# A nanobody against the β-sheet face of NapD

The target was the chaperone NapD from Xanthomonadaceae, possibly one domain of it: MSDPRPEWHVASLVVRHRPEARDALAAAVATTDGLELAMQEDTCSVLLQESDGTRGLMASIDVLQAVAGVMAVNLVYHHAEPTSAIDRDLAPADTRTQDTTGATA

The starting binder was a 118-residue nanobody: QLQLVESGGGLVQAGGSLRLSCTASGSVWWWGWFRQGPGKEREFVASIYVVLGRTFYADSVKGRFTISRDNAKNTLYLQMNSLKSEDTAVYYCAALTLQPNEDVEEHWGKGTRVTVSS

Predicted structure:
Amino acid sequence: MSDPRPEWHVASLVVRHRPEARDALAAAVATTDGLELAMQEDTCSVLLQESDGTRGLMASIDVLQAVAGVMAVNLVYHHAEPTSAIDRDLAPADTRTQDTTGATA
Amino acid sequence: QLQLVESGGGLVQAGGSLRLSCTASGSVWWWGWFRQGPGKEREFVASIYVVLGRTFYADSVKGRFTISRDNAKNTLYLQMNSLKSEDTAVYYCAALTLQPNEDVEEHWGKGTRVTVSS
């Protein structure tokens, strides 16, 4: 049994969308485990995403991309913490998601 | 242009405490602390999502460091307790803003030096 999971993943997602998609996006976030709405403007929303693995992150992105009127979903920060002395085998570690440029500054 | 100004660095003995501050000139939705030790790459220390109040920490500082903010002063804090020699670094305040064209911009302070003596 491969349990418990050794990592917890935290990500910031910036969602570009049409103004008409705001409510549908908020509803999708409200019904999706691991997503919280951190900020919302007319054409852009910022979300906090948490999961126990990168598949959870990808599943969240897929849900968001399926909302009508969403134009782009960008990962702007990603952090994964090992929960034990187990190897830091973080395939997409926080350094891999440096599209936020915070780690490369 | 958003400005981030750090303060509170200094020399402190191992086991001691220090509080860093970072004041922002405008609104941010995410900000936090990074550090760069001698000969090392910059690494994440702690962050906060402004509206949600959610906080996150690197494993190496959990239980010793606390991030917080004062909304009225638009100021981010890092309370550092039980300091160790490996905490010696330049500490940088960083923030993310959302531009009108929906680009995310990152902003960095100039850093404040923390030296932990044994």
């Amino acid at each position: 049994m491969s349990d418990p999971r050794p990592e917890w993943h935290v990500a910031s997602l910036v969602v570009r969308h049409r103004p008409e998609a705001r409510d549908a996006l908020a509803a999708a976030v409200a019904t999706t485990d691991g997503l919280e709405l951190a900020m919302q403007e007319d054409t852009c929303s910022v979300l906090l995403q948490e999961s126990d693995g990168t598949r959870g992150l990808m599943a969240s992105i897929d849900v968001l991309q399926a909302v009508a009127g969403v134009m782009a979903v960008n990962l702007v920060y990603h952090h994964a913490e090992p929960t034990s002395a187990i190897d830091r085998d973080l395939a997409p570690a926080d350094t891999r998601t440096q599209d936020t440029t915070g780690a490369t500054a | 242009q958003l400005q981030l100004v750090e303060s509170g660095g200094g020399l402190v003995q191992a086991g001691g405490s220090l509080r860093l501050s970072c004041t922002a000139s405008g609104s941010v939705w995410w900000w936090g602390w990074f550090r760069q030790g001698p000969g090392k790459e910059r690494e994440f220390v702690a962050s906060i999502y402004v509206v949600l109040g959610r906080t996150f920490y690197a494993d190496s500082v959990k239980g010793r460091f606390t991030i917080s903010r004062d909304n009225a002063k638009n100021t981010l804090y890092l309370q550092m307790n039980s300091l160790k020699s490996e905490d010696t670094a330049v500490y940088y305040c960083a923030a993310l803003t959302l531009q009108p064209n929906e680009d995310v911009e990152e902003h960095w302070g100039k850093g404040t030096r923390v030296t932990v003596s044994s």

The site lay across the target's β-strands, where Val10, Val14, Ala38, Met39, Cys44, Val46 and Leu48 formed a largely hydrophobic surface around Ser12. Target Glu36 and Glu50 made one edge acidic, and Arg16 stood at another.

A structure prediction model supplied every structure and every effect on binding, so nothing here was measured. Numbering is sequential along each chain and follows no antibody scheme. Each variant was made from the incumbent, the best design so far, and compared with it. Mutated residues are always the nanobody's, and their contact partners the target's.

## The centre of the sheet and its margins

The first variant had tryptophan in place of Tyr49, which hydrogen-bonded to target Ser12 and rested against Ser12 and Leu48. On this prediction, the mutation would make binding weaker. No reliable pose emerged, perhaps because the indole was too bulky and lacked tyrosine's hydroxyl.

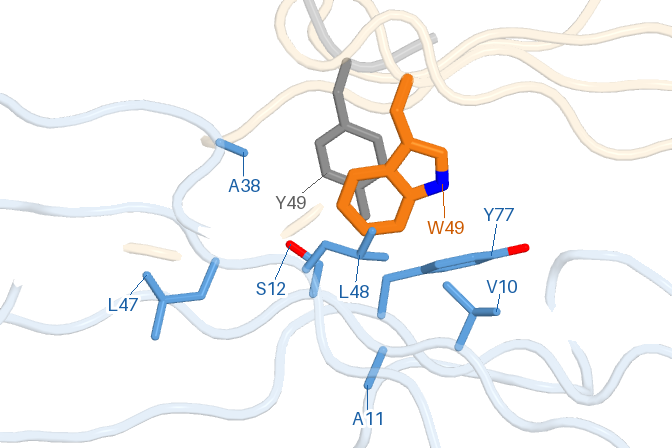
Tryptophan (orange) in place of Tyr49 (gray), with target residues in blue, including Ser12 and Leu48. Each close-up shows one of several predicted models, with close polar atoms joined by dashes; the text goes by what most predictions agree on, which may be fewer bonds.

Next came arginine in place of Glu106, which had no consistent contact with NapD. This variant's predicted affinity decreased. It could not be placed with confidence, and the contacts offered no explanation for the cost of reversing the charge.

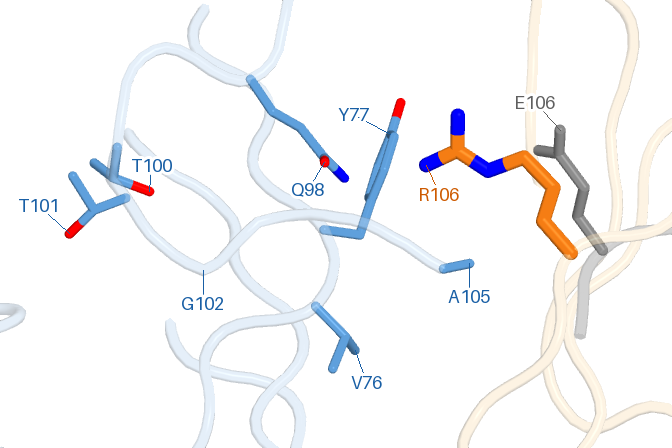
Arginine in place of Glu106, near target Val76, Tyr77 and Gln98.

One variant combined isoleucine in place of Leu52 with glycine in place of Glu102. The leucine lay against target Glu36, Ala38 and Leu48, while the glutamate formed a salt bridge with Arg16, hydrogen-bonded to Thr43 and touched Cys44. Modelled affinity improved, and this became the incumbent.

Ile52 kept the same neighbours, whereas Gly102 only grazed Val14, Arg16 and Cys44. The pose shifted, bringing binder Leu98 onto target Val14 and binder Phe44 onto target Pro92. Better seating may have outweighed the lost salt bridge, though neither mutation could be credited alone.

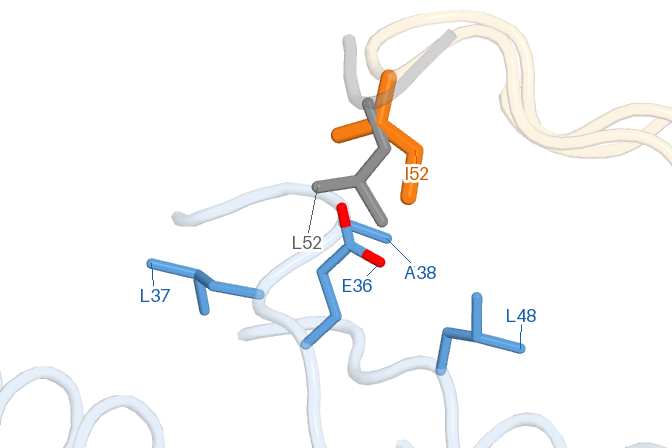
Isoleucine in place of Leu52, beside target Glu36, Ala38 and Leu48.

Methionine in place of Val51 came with serine in place of Phe56. The valine only brushed target Ala38, while the phenylalanine covered Val10, Leu48 and Glu50. Together they were predicted to make binding far weaker. No dependable pose remained; losing the aromatic ring was a plausible cause, but the methionine may have contributed.

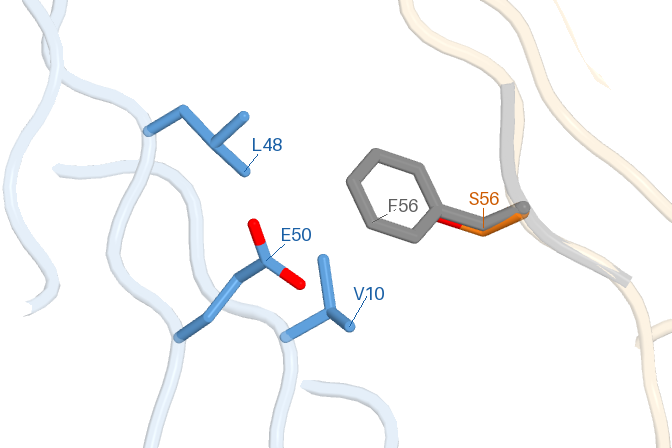
Serine in place of Phe56, overlaid on the earlier pose with target Val10, Leu48 and Glu50.

Another pair was methionine in place of Trp29 and leucine in place of Val104. The tryptophan spanned target Ser12, Met39, Val46 and Val76, and the valine also met Val76. Computed affinity decreased sharply, and the binder's placement became uncertain. Methionine probably could not cover what the broad indole had, although its effect was not isolated.

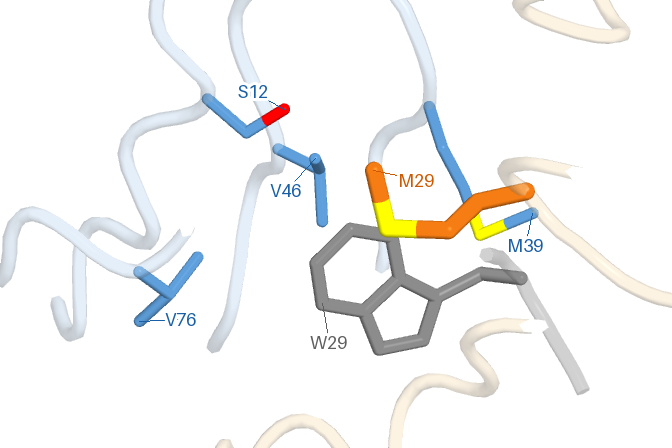
Methionine in place of Trp29, with target Ser12, Met39, Val46 and Val76.

Tryptophan in place of Tyr49 was then tried on the incumbent carrying Ile52 and Gly102, where the tyrosine still bonded to target Ser12 and touched Leu48. Predicted affinity worsened greatly, again without a trustworthy pose. A loss in both backgrounds suggested that this spot suited tyrosine's size or its hydroxyl.

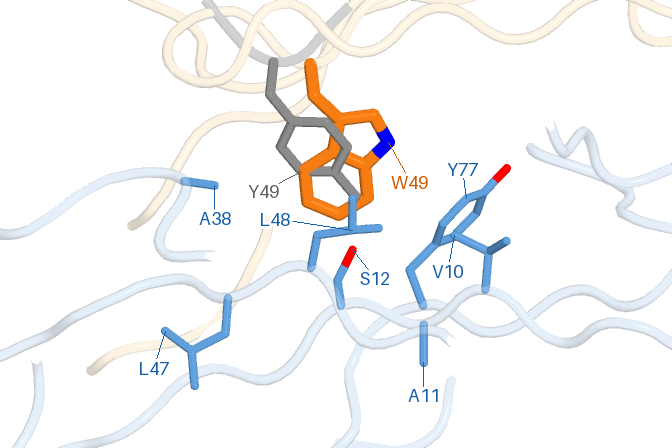
Tryptophan in place of Tyr49, among target Val10, Ser12, Ala38 and Leu48.

## The acidic edge and the hydrophobic patches

The next variant put tyrosine in place of Arg54, which formed salt bridges with target Glu36 and Glu50 and leaned on Leu48. On this prediction, binding would be weaker. In a shifted pose, Tyr54 hydrogen-bonded to Glu36 and still reached Leu48, so the missing positive charge was the likely cost.

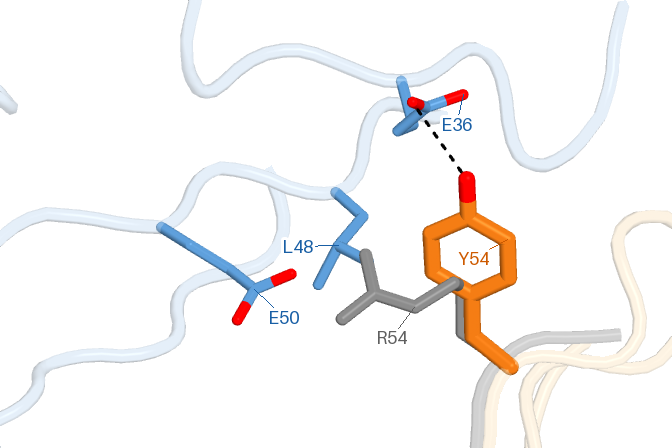
Tyrosine in place of Arg54, shown in the new pose with target Glu36, Leu48 and Glu50.

Tyrosine in place of Leu98 altered a residue nestled among target Val14, Met39 and Cys44. The variant's expected affinity decreased. The model settled on no clear arrangement, possibly because a long, rigid ring fitted this patch less well than a compact aliphatic group.

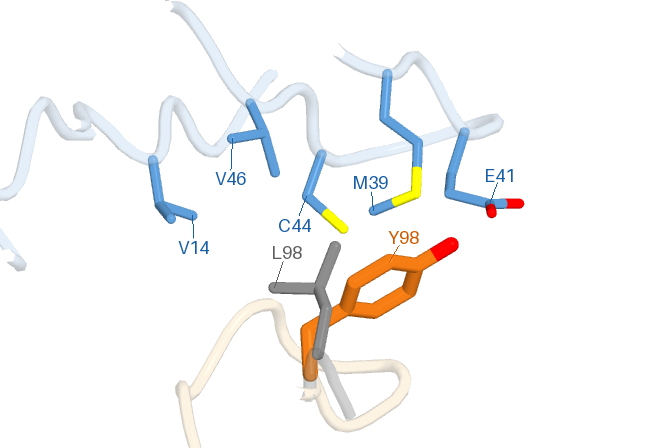
Tyrosine in place of Leu98, overlaid on the earlier pose with target Val14, Met39 and Cys44.

Then came histidine in place of Ile52, which sat against target Glu36, Ala38 and Leu48. Modelled affinity worsened markedly, and no convincing complex formed. Leucine and isoleucine had both fitted here, so a flat, polar imidazole was probably a poor match for the alanine and leucine opposite.

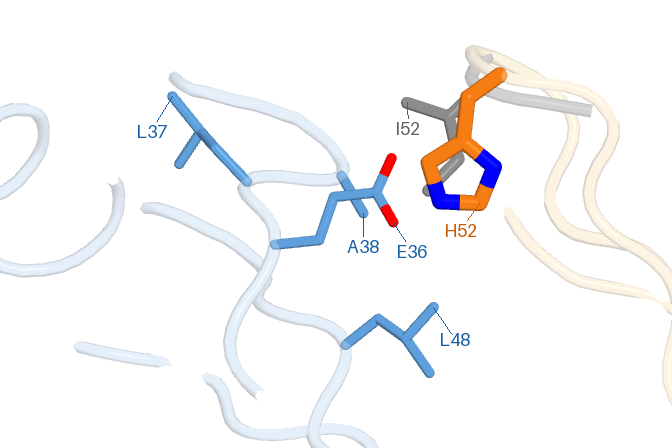
Histidine in place of Ile52, overlaid on the earlier pose with target Glu36, Ala38 and Leu48.

Tryptophan in place of Leu96 accompanied glutamine in place of Leu98. Leu96 had no regular partner, while Leu98 met target Val14, Met39 and Cys44. The prediction was for much weaker binding, with no well-defined pose. An amide on a hydrophobic patch could have been responsible, as could the added bulk at position 96.

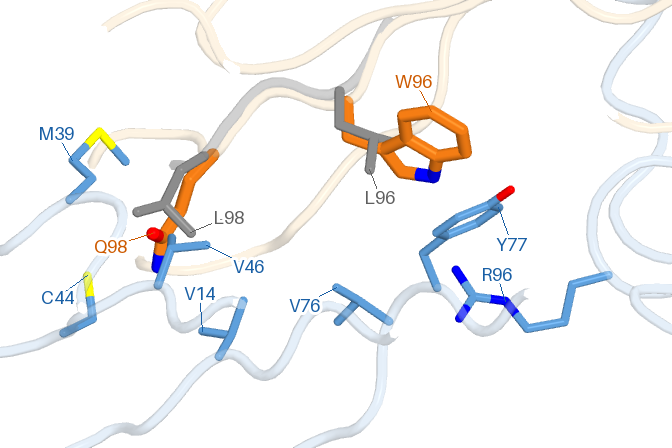
Glutamine in place of Leu98 and tryptophan in place of Leu96, overlaid on the earlier pose with target Val14, Met39, Cys44 and Val76.

Alanine in place of Arg54 was paired with aspartate in place of Glu106. The arginine engaged target Glu36, Glu50 and Leu48, and the glutamate only skimmed target Arg96. This variant's predicted affinity decreased. The nanobody adopted a different pose, with Ala54 scarcely reaching Leu48 and Asp106 holding no lasting contact. The lost salt bridges seemed the likelier cause, given the result with tyrosine at position 54.

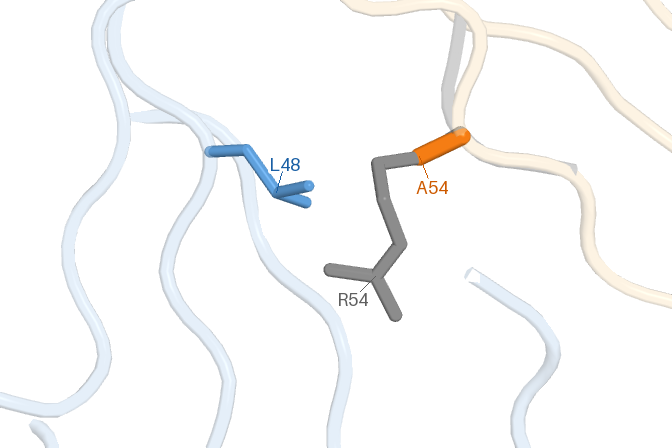
Alanine in place of Arg54, shown in the new pose with target Leu48.

Asparagine in place of Phe56 replaced the ring lying over target Val10, Leu48 and Glu50. Computed affinity worsened. The binder docked differently, and Asn56 found no stable partner. As a single mutation, this was more direct evidence that the patch preferred a large nonpolar side chain.

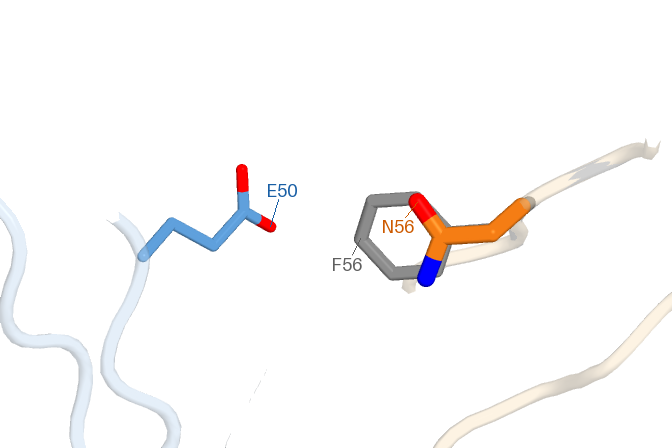
Asparagine in place of Phe56, shown in the new pose with target Glu50.

Lysine in place of Arg54 changed the group bridging target Glu36 and Glu50 beside Leu48. On this prediction, binding would be about the same, and the incumbent kept its arginine. Lys54 made both salt bridges but no longer rested on Leu48. As the pose shifted, binder Ile52 gained target Leu37 and binder Phe44 lost target Pro92. Charge apparently mattered more here than the shape carrying it.

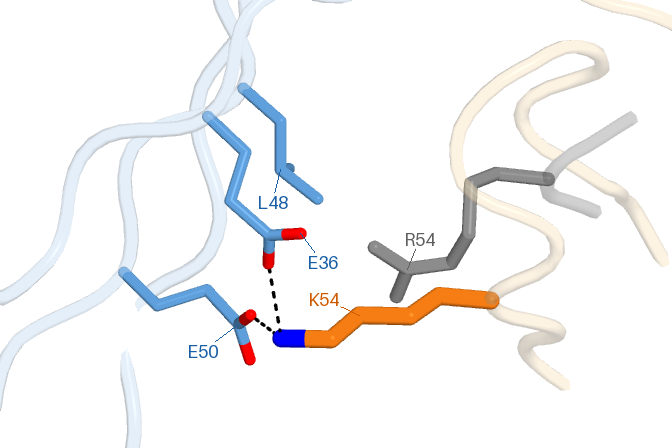
Lysine in place of Arg54, with target Glu36, Leu48 and Glu50.

Lysine was also put in place of Leu98, the neighbour of target Val14, Met39 and Cys44. That variant's modelled affinity decreased steeply, and its position on NapD was unresolved. Burying a charge was probably expensive, consistent with the losses in the variants carrying tyrosine or glutamine here.

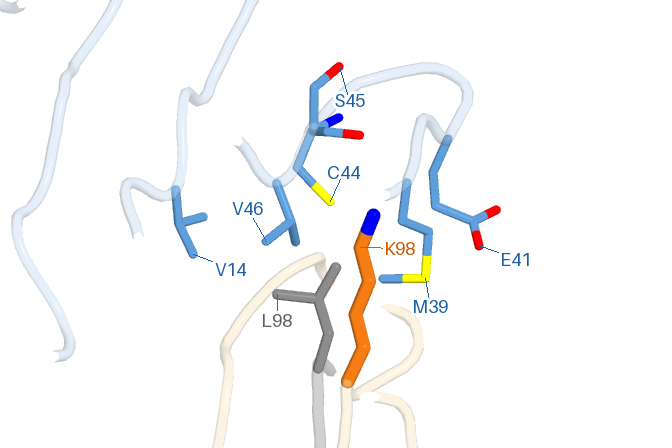
Lysine in place of Leu98, overlaid on the earlier pose with target Val14, Met39, Glu41 and Cys44.

Lysine in place of Phe56 came together with tyrosine in place of Gly102. The phenylalanine covered target Val10, Leu48 and Glu50, while the glycine lay just within reach of Val14, Arg16 and Cys44. Predicted affinity worsened severely, leaving no credible pose. Loss of the ring would fit the other variants at position 56, but tyrosine might also have crowded the binder's loop.

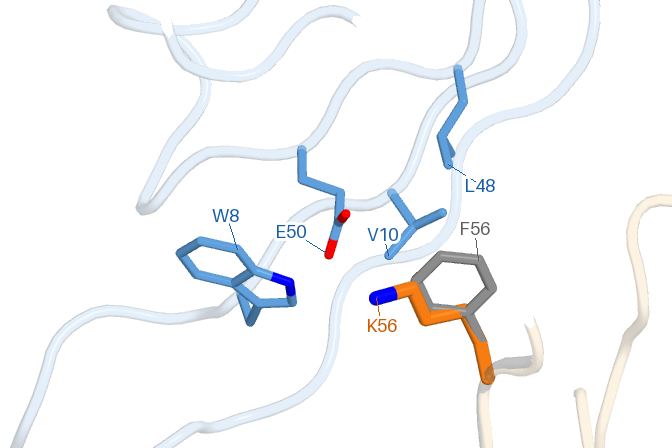
Lysine in place of Phe56, overlaid on the earlier pose with target Trp8, Val10, Leu48 and Glu50.

## Around Met39 and Ser12, and behind the contact surface

Tyrosine in place of Val51 enlarged a residue that made only glancing contact with target Ala38. The mutation was predicted to make binding stronger, and it joined Ile52 and Gly102 in the incumbent. Tyr51 lay against target Met39, in a shifted pose that parted binder Phe44 from target Pro92. The ring presumably reached surface that valine could not, and aromatic rings often pair well with methionine.

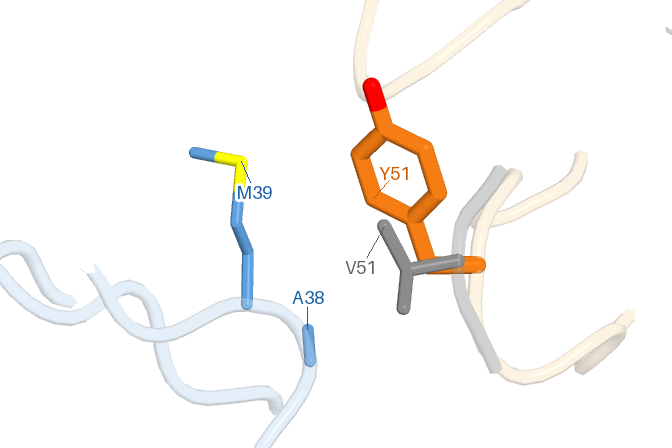
Tyrosine in place of Val51, beside target Ala38 and Met39.

Tyrosine in place of Trp29 was combined with isoleucine in place of Arg54. The tryptophan contacted target Ser12, Met39 and Val46, and the arginine bridged Glu36 and Glu50 while touching Leu48. The variant's expected affinity decreased greatly, and no secure placement was found. The smaller ring and the missing charge may both have contributed.

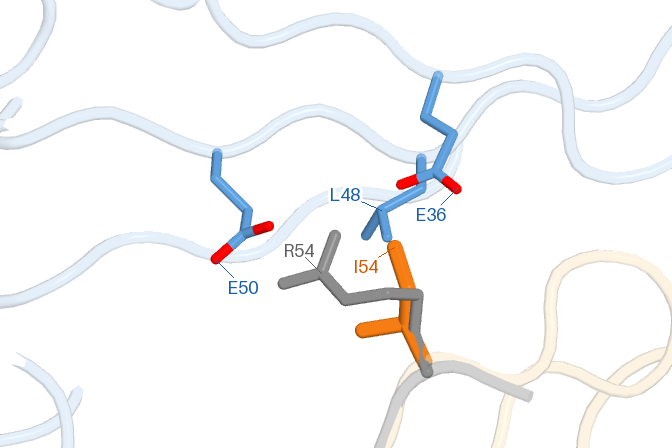
Isoleucine in place of Arg54, overlaid on the earlier pose with target Glu36, Leu48 and Glu50.

Another variant carried glycine in place of Tyr49 and lysine in place of Gly102. The tyrosine bonded to target Ser12 and met Leu48, while Gly102 only brushed Val14 and Cys44. Computed affinity was much worse. In a different pose, Gly49 hardly reached Glu36, and Lys102 stretched across Met39, Cys44 and Val46. Removing the tyrosine may have unseated the binder, or the lysine may have competed for surface used by binder Trp29 and Leu98.

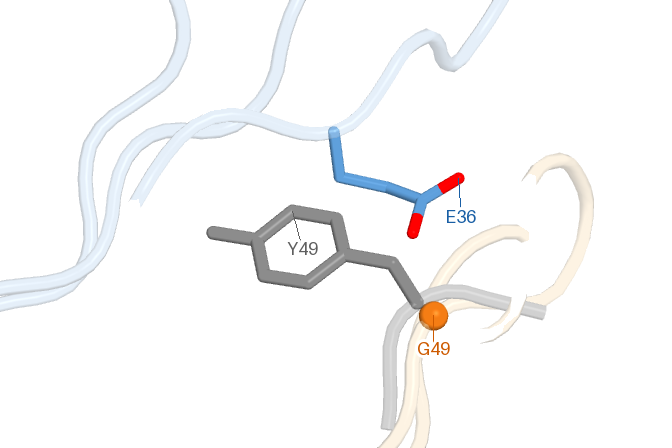
Glycine in place of Tyr49, shown in the new pose with target Glu36.

Methionine in place of Trp31 changed a residue with no persistent target contact. Predicted affinity improved, and the variant became the incumbent. Met31 had no steady partner either; the pose shifted, and binder Trp30 and Phe44 lost their contacts with target Tyr77 and His79, respectively. These changes did not explain the gain, which may have been indirect.

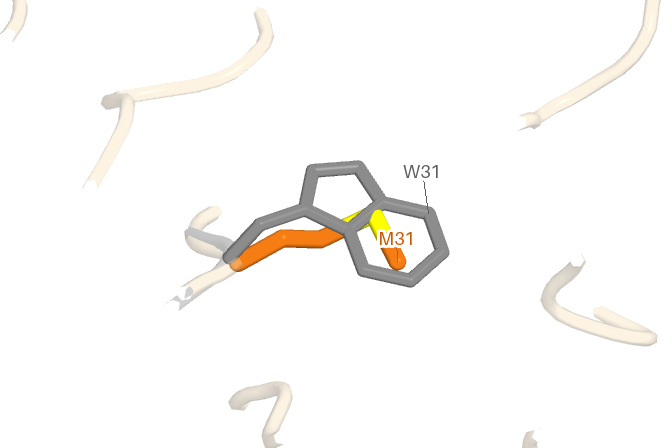
Methionine in place of Trp31, shown in the new pose with no target residue close enough to draw.

## The interface as a whole

The best design overall carried Met31, Tyr51, Ile52 and Gly102: QLQLVESGGGLVQAGGSLRLSCTASGSVWWMGWFRQGPGKEREFVASIYVYIGRTFYADSVKGRFTISRDNAKNTLYLQMNSLKSEDTAVYYCAALTLQPNGDVEEHWGKGTRVTVSS

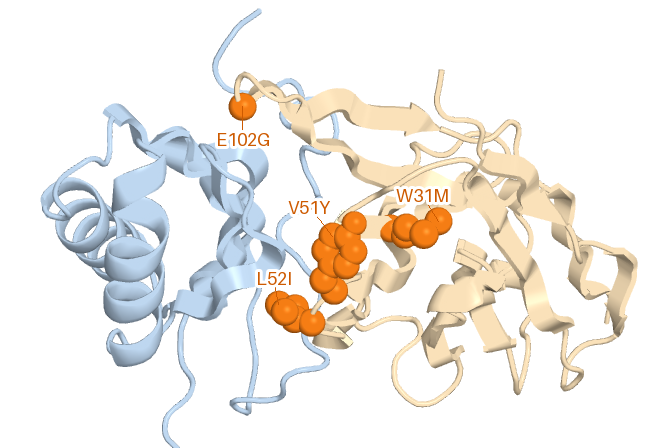
The whole final complex, with NapD in pale blue, the nanobody in pale orange and side chains that differ from the start as orange spheres.

Its predicted binding was far better than the starting design's, although the interface was modelled with only moderate confidence. Beyond the sheet, it met the target's C-terminal loop region. Binder Phe34 and Phe44 both touched target Asp94, binder Tyr57 made backbone hydrogen bonds with target Asp89 and Leu90, and binder Asp103 bonded to target Thr104. None of these binder positions was mutated, so their importance remained untested.

Against this face of NapD, the predictions favored hydrophobic coverage of the sheet with a few well-placed polar groups. That meant tyrosine at binder position 49 to bond with target Ser12, a large nonpolar ring at 56 over Val10 and Leu48, and branched aliphatic side chains at 52 and 98, against Ala38 and the Val14–Met39 patch respectively. Position 54 did best with a positive charge, arginine or lysine, for Glu36 and Glu50. Target Met39 suited tyrosine at 51 and probably tryptophan at 29, though the latter was changed only in paired mutations. Methionine at 31 was favored for unclear reasons, and glycine at 102 only on evidence shared with Ile52. The predictions argued against polar or charged replacements at 52, 56 and 98, a neutral residue at 54, and tryptophan at 49.